# A nanobody against bacterial ureidoglycolate hydrolase

A phenylalanine, set beside a proline in a loop of bacterial ureidoglycolate hydrolase, offered its aromatic ring to the nanobody followed here. All structures and binding outcomes below were predicted by computation, and none came from an experiment.

Target sequence: MADSKYGKYIISNPMVADPDSSQGEGIKGVTFPNEIFMNASLVKGCPMLVDIGWHFTIPDPDPVELTHFHDFDTVLCFVGSDPKNPSNLGAELEMQLGDEKHMLTRTCAIFIPKGLDHCPLIHRSVDRPYLQIGFAIYDKDQTQ

Starting nanobody: EVQLVESGGGLVQAGGSLRLSCVASGITVSRRRMAWYRQPPGNERDWVATIYFGAIAYADSVKGRFTVSRDNAKNTLYLQMNSLEPEDTATYYCWDAFGFIWGQGTLVTVSS

Computed backbone of the complex, before any changes:
């Protein structure tokens, strides 16, 4: 809007697909590509990447991501939605970090340093929706 | 250095087809969240489609008409555009979400 000074800093829903789309392979049970996505290419001056997605049920397909690594550091957050017990994730997830498999059943955060192989993330159960939030901070050289 | 180079744009009649290409260097497209965006004249960039590993999603306005694919051997992302409409007139951009990278764009003009 022409009279908004700070509206350019707000992203509500930059990439949302109809989960019932017949195009491509899609992912059922999660918001895809993102509920919220922000980085400097979408909001000038943003120093990091923020990626937010709901997981309502076990994704189809699952896993979404195969084993990979990045040339940037990340933090992944898995946040439960039970107002009576917010520390309970409401899901059982198996997360691979390097050569280790870790079971996640509680609200938590994982630091993944650049270069560390991670995933697949496999959903053993999803009894209540949970929120997955990803953060990344890039060196200047990585954005050039 | 990461670079994305779009090509394949041009002038086409309504109902026609075009295939856009995005050749990437400095990244591996099969491991990145890649997208197509478009910017109609005088407007903001609009999301068109995203591909990430085996998952693909499209904006409602292009469903059934546009198809994203990639050729991993050529490190290239494609956008097949069928049944083009004048409203599809825009500069089309390839985007790497993880690298803050836009390509330079390729202009598509759809005449009635």
């Amino acid at each position: 809007m022409a009279d908004s000074k700070y509206g350019k800093y707000i992203i509500s829903n930059p990439m949302v697909a109809d989960p019932d789309s017949s195009q491509g392979e899609g992912i059922k049970g999660v918001t895809f590509p993102n509920e919220i996505f922000m980085n400097a290419s979408l909001v000038k001056g943003c120093p990091m990447l923020v990626d937010i997605g709901w997981h309502f049920t076990i994704p189809d397909p699952d896993p979404v991501e195969l084993t990979h690594f990045h040339d940037f550091d990340t933090v992944l957050c898995f946040v439960g939605s039970d107002p009576k017990n917010p520390s309970n994730l409401g899901a059982e997830l198996e997360m691979q970090l390097g050569d280790e498999k870790h079971m996640l059943t509680r609200t938590c955060a994982i630091f993944i340093p650049k270069g560390l192989d991670h995933c697949p993330l496999i959903h053993r159960s999803v009894d209540r929706p949970y929120l997955q939030i990803g953060f990344a901070i890039y060196d200047k050289d990585q954005t050039q | 250095e990461v670079q994305l180079v779009e090509s394949g744009g041009g002038l086409v009649q309504a109902g026609g087809s075009l295939r856009l290409s995005c050749v990437a260097s400095g990244i591996t497209v099969s491991r990145r969240r890649m997208a197509w965006y478009r910017q109609p004249p005088g407007n903001e960039r609009d999301w068109v489609a995203t591909i990430y590993f085996g998952a693909i999603a499209y904006a409602d306005s292009v469903k059934g008409r546009f198809t994203v694919s990639r050729d991993n051997a050529k490190n290239t992302l494609y956008l097949q555009m069928n049944s083009l409409e004048p409203e599809d007139t825009a500069t089309y951009y390839c985007w790497d979400a993880f690298g803050f990278i836009w390509g330079q764009g390729t202009l598509v003009t759809v005449s009635s």

Residues are numbered sequentially along each chain, without an antibody numbering scheme. That phenylalanine, target F32, lay against Y52, A55 and A57 of the nanobody's second binding loop, CDR2. In CDR1, R33 formed a salt bridge with target D51, while in CDR3, F98 rested among target L49, H70 and F72. Each round made substitutions in the incumbent, the best nanobody so far.

## CDR2 and the edge of CDR3

Round 1 introduced A57F/F100L, and predicted binding was reduced. A57 had touched target F32 and P33, and F100 had covered target N39, A40, Y138 and T143. The variant could not be placed reliably, so its contacts offered no explanation, and the starting design stayed.

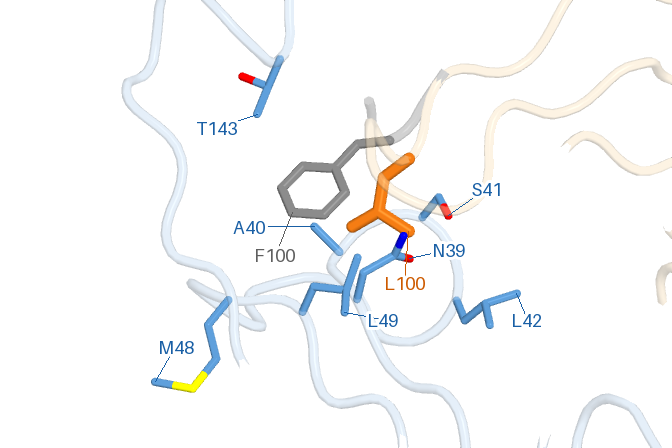
F100L overlaid on the earlier pose near target N39, A40 and T143, with the old side chain gray, the new one orange and target residues blue. Throughout, dashed lines are the polar contacts of just the one model drawn; the text follows the consensus of the predictions, so the two can differ.

Round 2 tried G54R/F100V, which was expected to enhance affinity and became the incumbent. G54 had only grazed target E25, whereas arginine lay against target P61 and hydrogen-bonded to the backbone of target P63. V100 kept target A40, Y138 and T143 but let go of N39, which gained a hydrogen bond from the backbone of nanobody G99. Either substitution could have supplied the benefit.

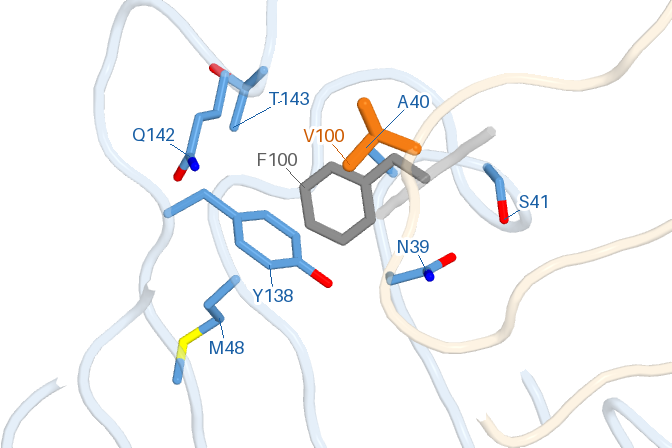
F100V beside target N39, A40, Y138 and T143.

In round 3, Y58S left predicted binding essentially unchanged and was not kept. Serine gave up the CDR2 tyrosine's packing against target E25, while an unfavorable approach between nanobody D60 and target D18, both negative, also disappeared. These effects may have cancelled, or both may have been minor.

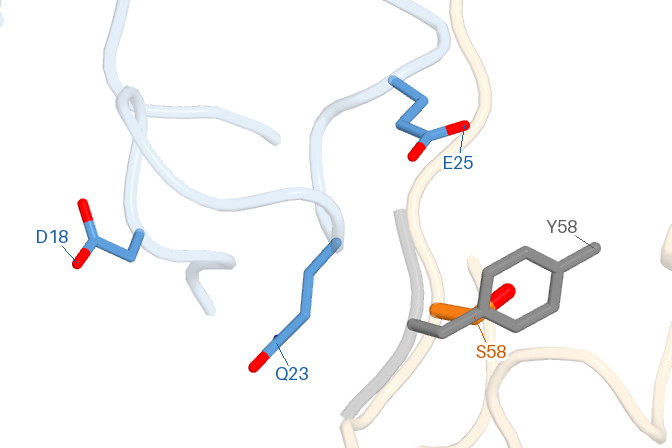
Y58S near target D18, Q23 and E25.

With A55M in round 4, the nanobody was less likely to bind, by the model. Methionine retained alanine's contacts with target I27 and F32 and also reached target V64. Fitting a long, flexible side chain there may have cost more than the extra contact returned, and alanine stayed.

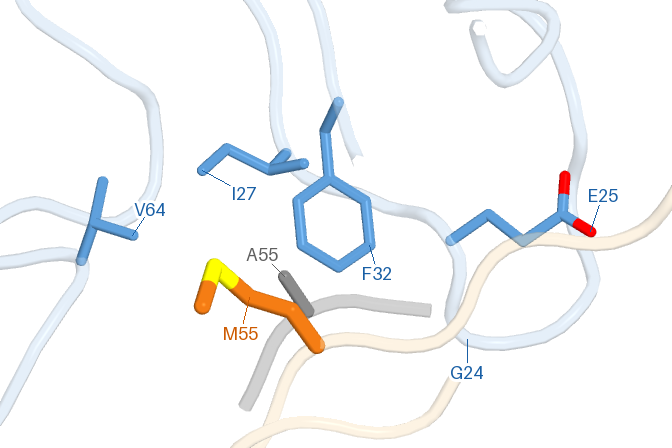
A55M among target I27, F32 and V64.

Round 5 combined F53Y/R54P/A97V, and predicted binding fell sharply. In the incumbent, F53 met target E65, L66 and H68, R54 held the target loop at P61 and P63, and A97 sat against target F37. The discarded variant had no dependable pose. Proline could have distorted CDR2, but its effect was inseparable from the added hydroxyl at 53 and bulk at 97.

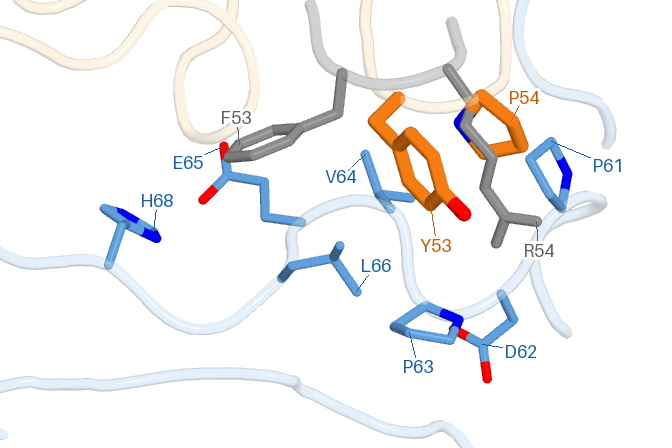
R54P and F53Y along target P61, P63, E65, L66 and H68.

Round 6 made A55G, which was expected to reduce affinity greatly. It removed the methyl group that had touched target I27 and F32, and no reliable pose emerged. Glycine may also have loosened the loop. Taken with the methionine result, this suggested a position suited to a small side chain, and alanine was retained.

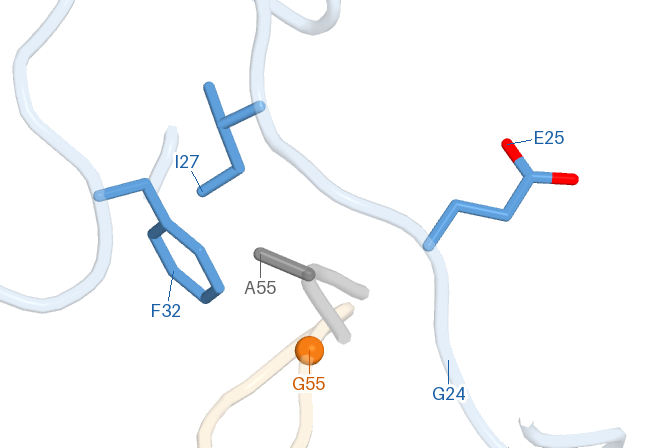
A55G next to target I27 and F32.

## CDR1 and the target's strand aspartate

Round 7 tested R33K; predicted binding was improved, and lysine was carried forward. Like arginine, it formed a salt bridge with target D51 and a hydrogen bond to the backbone of target P33. Its compact charged tip may have fitted more easily, but the unchanged contacts did not explain the gain.

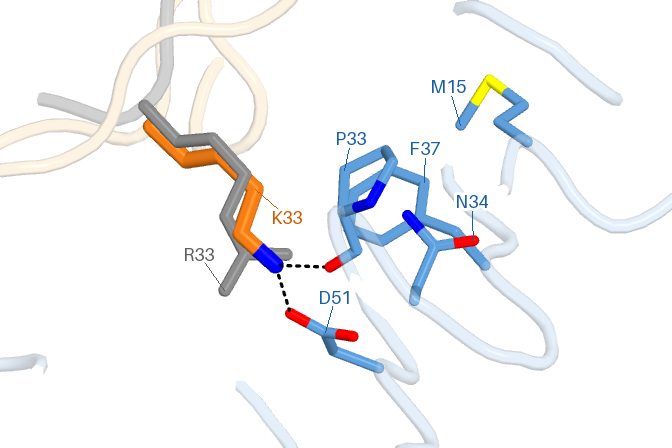
R33K near target P33, N34 and D51.

## The aromatic side chains and their neighbors

In round 8, Y52N/I56S made binding much less likely, by the model, and was dropped. Y52 had rested on target F32 and E65, while I56 shared a backbone hydrogen bond with target E25. Losing the ring was a plausible cause, although the paired substitutions and an uncertain pose left this open.

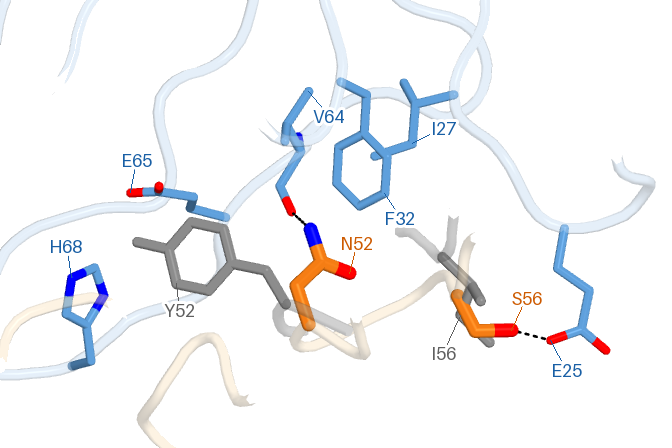
I56S and Y52N around target E25, F32 and E65.

Round 9 brought Y58R/F98G, which greatly reduced predicted binding and was set aside. Arginine lost the tyrosine's contact, by then with target Q23. Glycine gave up F98's packing among target L49, H70 and F72 and its backbone hydrogen bond to target Y138, bonding instead to target H70 as the nanobody shifted. Emptying that largely hydrophobic patch probably hurt, though F98G was not tested alone.

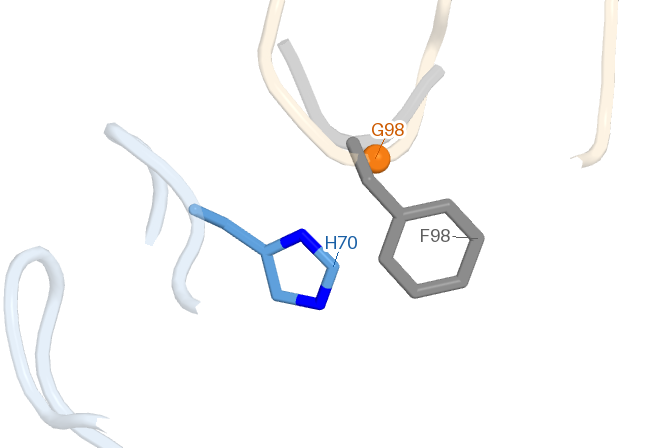
F98G beside target H70, with the old nanobody laid onto the new pose.

For F53N/F98L in round 10, predicted binding was reduced, and the incumbent stood. N53 traded packing against target E65, L66 and H68 for a hydrogen bond to the backbone of target V64. L98 held on to target F72 only. The smaller side chains apparently could not, together, replace the broad surfaces of the rings.

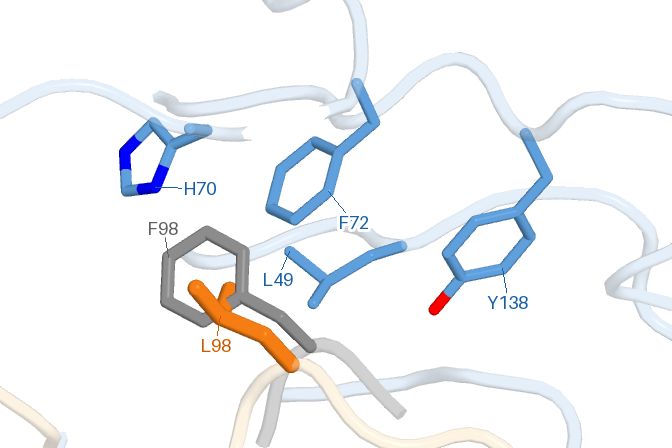
F98L among target L49, H70, F72 and Y138.

Round 11 applied T50F/Y58F/A97V, a set expected to reduce affinity substantially and therefore rejected. Each position kept its target partners: F32 and P33 for residue 50, Q23 for 58, and F37 and N39 for 97. Elsewhere, nanobody R31, K33 and R54 lost contacts with target H68, P33 and P61, respectively. Added bulk may have kept the loops from seating fully.

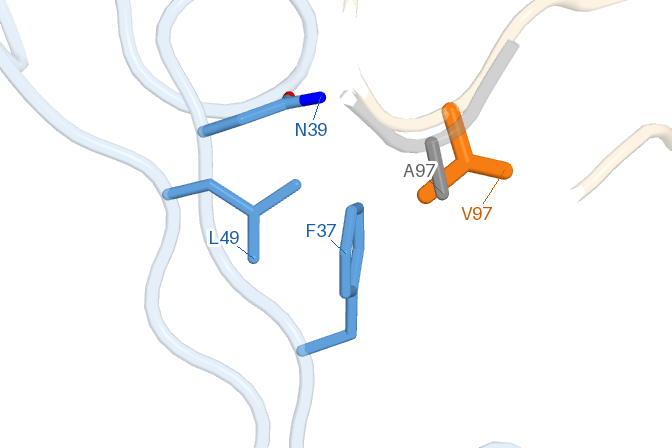
A97V beside target F37, N39 and L49.

## The flanks of CDR1 and CDR3

After R31S/R32S/V100M in round 12, the nanobody was more likely to bind, by the model, and all three substitutions were kept. S31 retained target H68 but lost F69, and S32 made no lasting contact. R32, originally paired with target D71, had by then been merely brushing target F72. M100 exchanged target A40 for N39 while keeping Y138 and T143, and nanobody F53 and R54 both gained contacts with target V64. Shedding long charged side chains may have let CDR2 settle, or methionine may have fitted better.

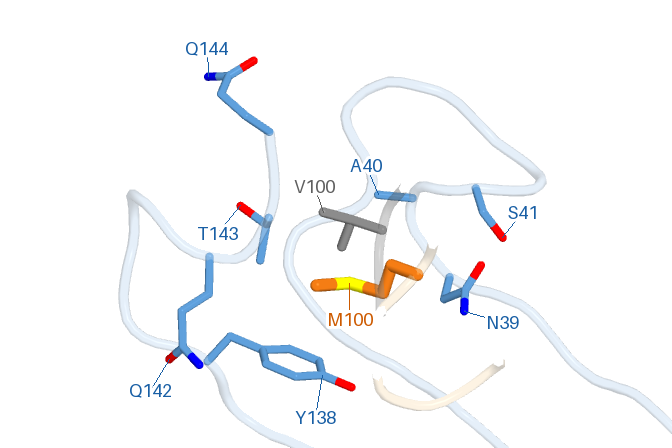
V100M near target N39, A40, Y138 and T143.

## Across the CDR2 face to CDR3

Round 13 examined Y52R, with no appreciable change in predicted binding. Arginine still lay against target F32, and it formed a salt bridge with target E65 and a hydrogen bond to target H68. Nanobody S31, T50 and F53 each lost some packing, perhaps offsetting those polar gains. Tyrosine remained.

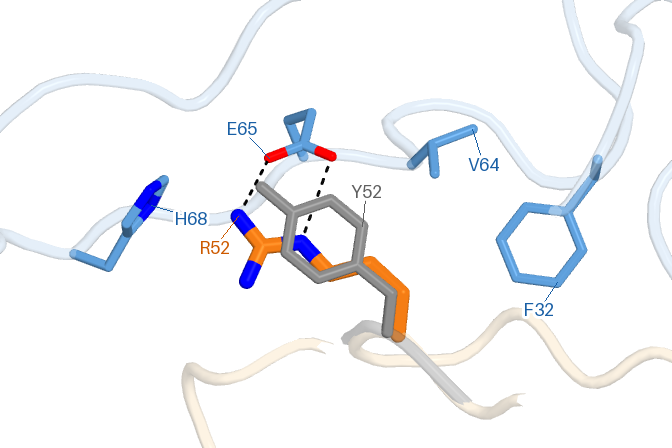
Y52R among target F32, E65 and H68.

Round 14 paired F53N/A55P, and predicted binding dropped steeply. Asparagine again replaced the ring's packing, here on target V64, E65, L66 and H68, with a hydrogen bond to the target V64 backbone. Proline preserved alanine's contacts with target I27 and F32 but may have constrained the loop awkwardly. Neither was adopted.

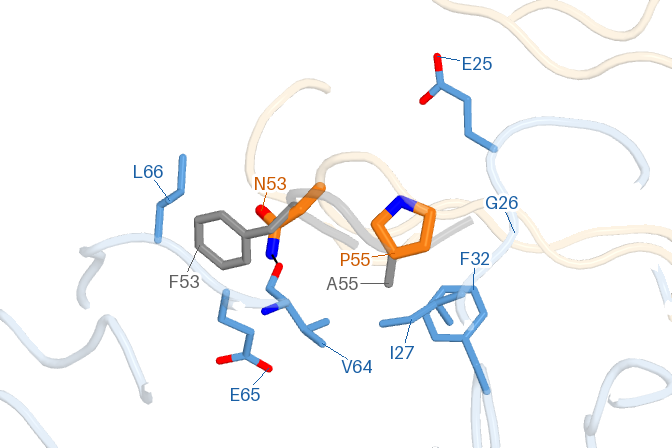
A55P and F53N near target I27, F32, V64 and E65.

In round 15, T50N/A55V was expected to reduce affinity, so the incumbent held. N50 still touched target F32 and P33, and valine added target G26 and P61 to alanine's partners. New hydrogen bonds appeared elsewhere, but nanobody K33 and R54 lost theirs to the target backbone at P33 and V64. Crowding at 55 was one possible reason, as with methionine.

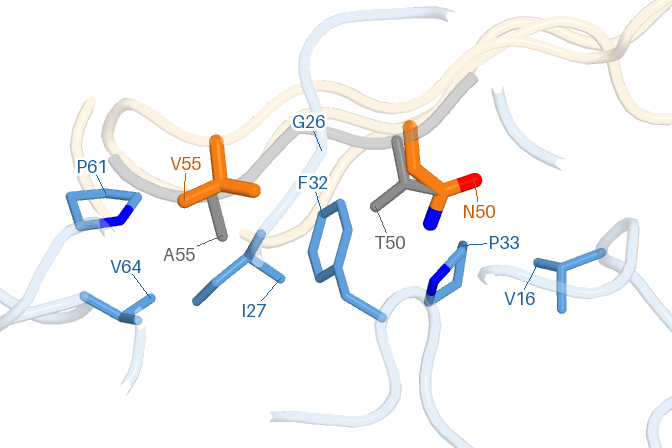
A55V and T50N beside target G26, I27, F32, P33 and P61.

With R54H/W95I/F98L in round 16, binding became far less likely, by the model, and the variant was discarded. Histidine lost arginine's hold on target P61, P63 and V64. Isoleucine lost tryptophan's packing on target F37 and its hydrogen bond to target S41, while leucine only skimmed the patch that F98 had filled. Both loops lost contact together, so the blame could not be divided.

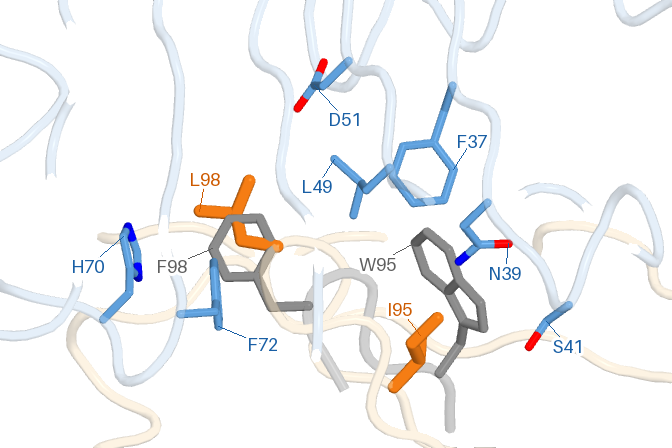
F98L and W95I near target F37, S41, L49, H70 and F72.

## The whole interface

The best design came from round 12 and carried R31S/R32S/R33K/G54R/F100M relative to the start. Its predicted binding was greatly improved, although confidence in the modelled interface was only moderate.

Final nanobody: EVQLVESGGGLVQAGGSLRLSCVASGITVSSSKMAWYRQPPGNERDWVATIYFRAIAYADSVKGRFTVSRDNAKNTLYLQMNSLEPEDTATYYCWDAFGMIWGQGTLVTVSS

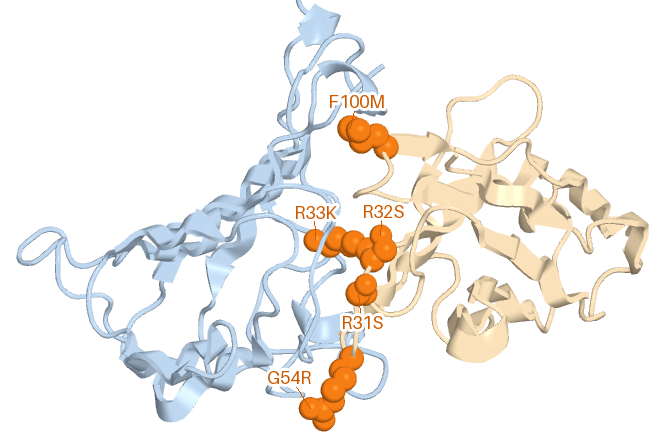
The final complex, with the target pale blue, the nanobody pale orange and side chains that differ from the start as orange spheres.

The predictions favored an aromatic core: nanobody F53 against target V64, E65, L66 and H68, F98 among target L49, H70 and F72, and W95 on target F37, though these were only changed alongside other positions. Single substitutions supported lysine at 33, facing target D51, and alanine at 55, against target I27 and F32. Arginine at 54, serines at 31 and 32, and methionine at 100 were favored as parts of combinations. Position 52 accepted tyrosine or arginine, and 58 tolerated serine.

The predictions argued against shrinking the core rings, making residue 55 larger or smaller and, more tentatively, putting proline in CDR2 or adding bulk at 50 and 97. Reaching more of the target did not by itself improve predicted binding.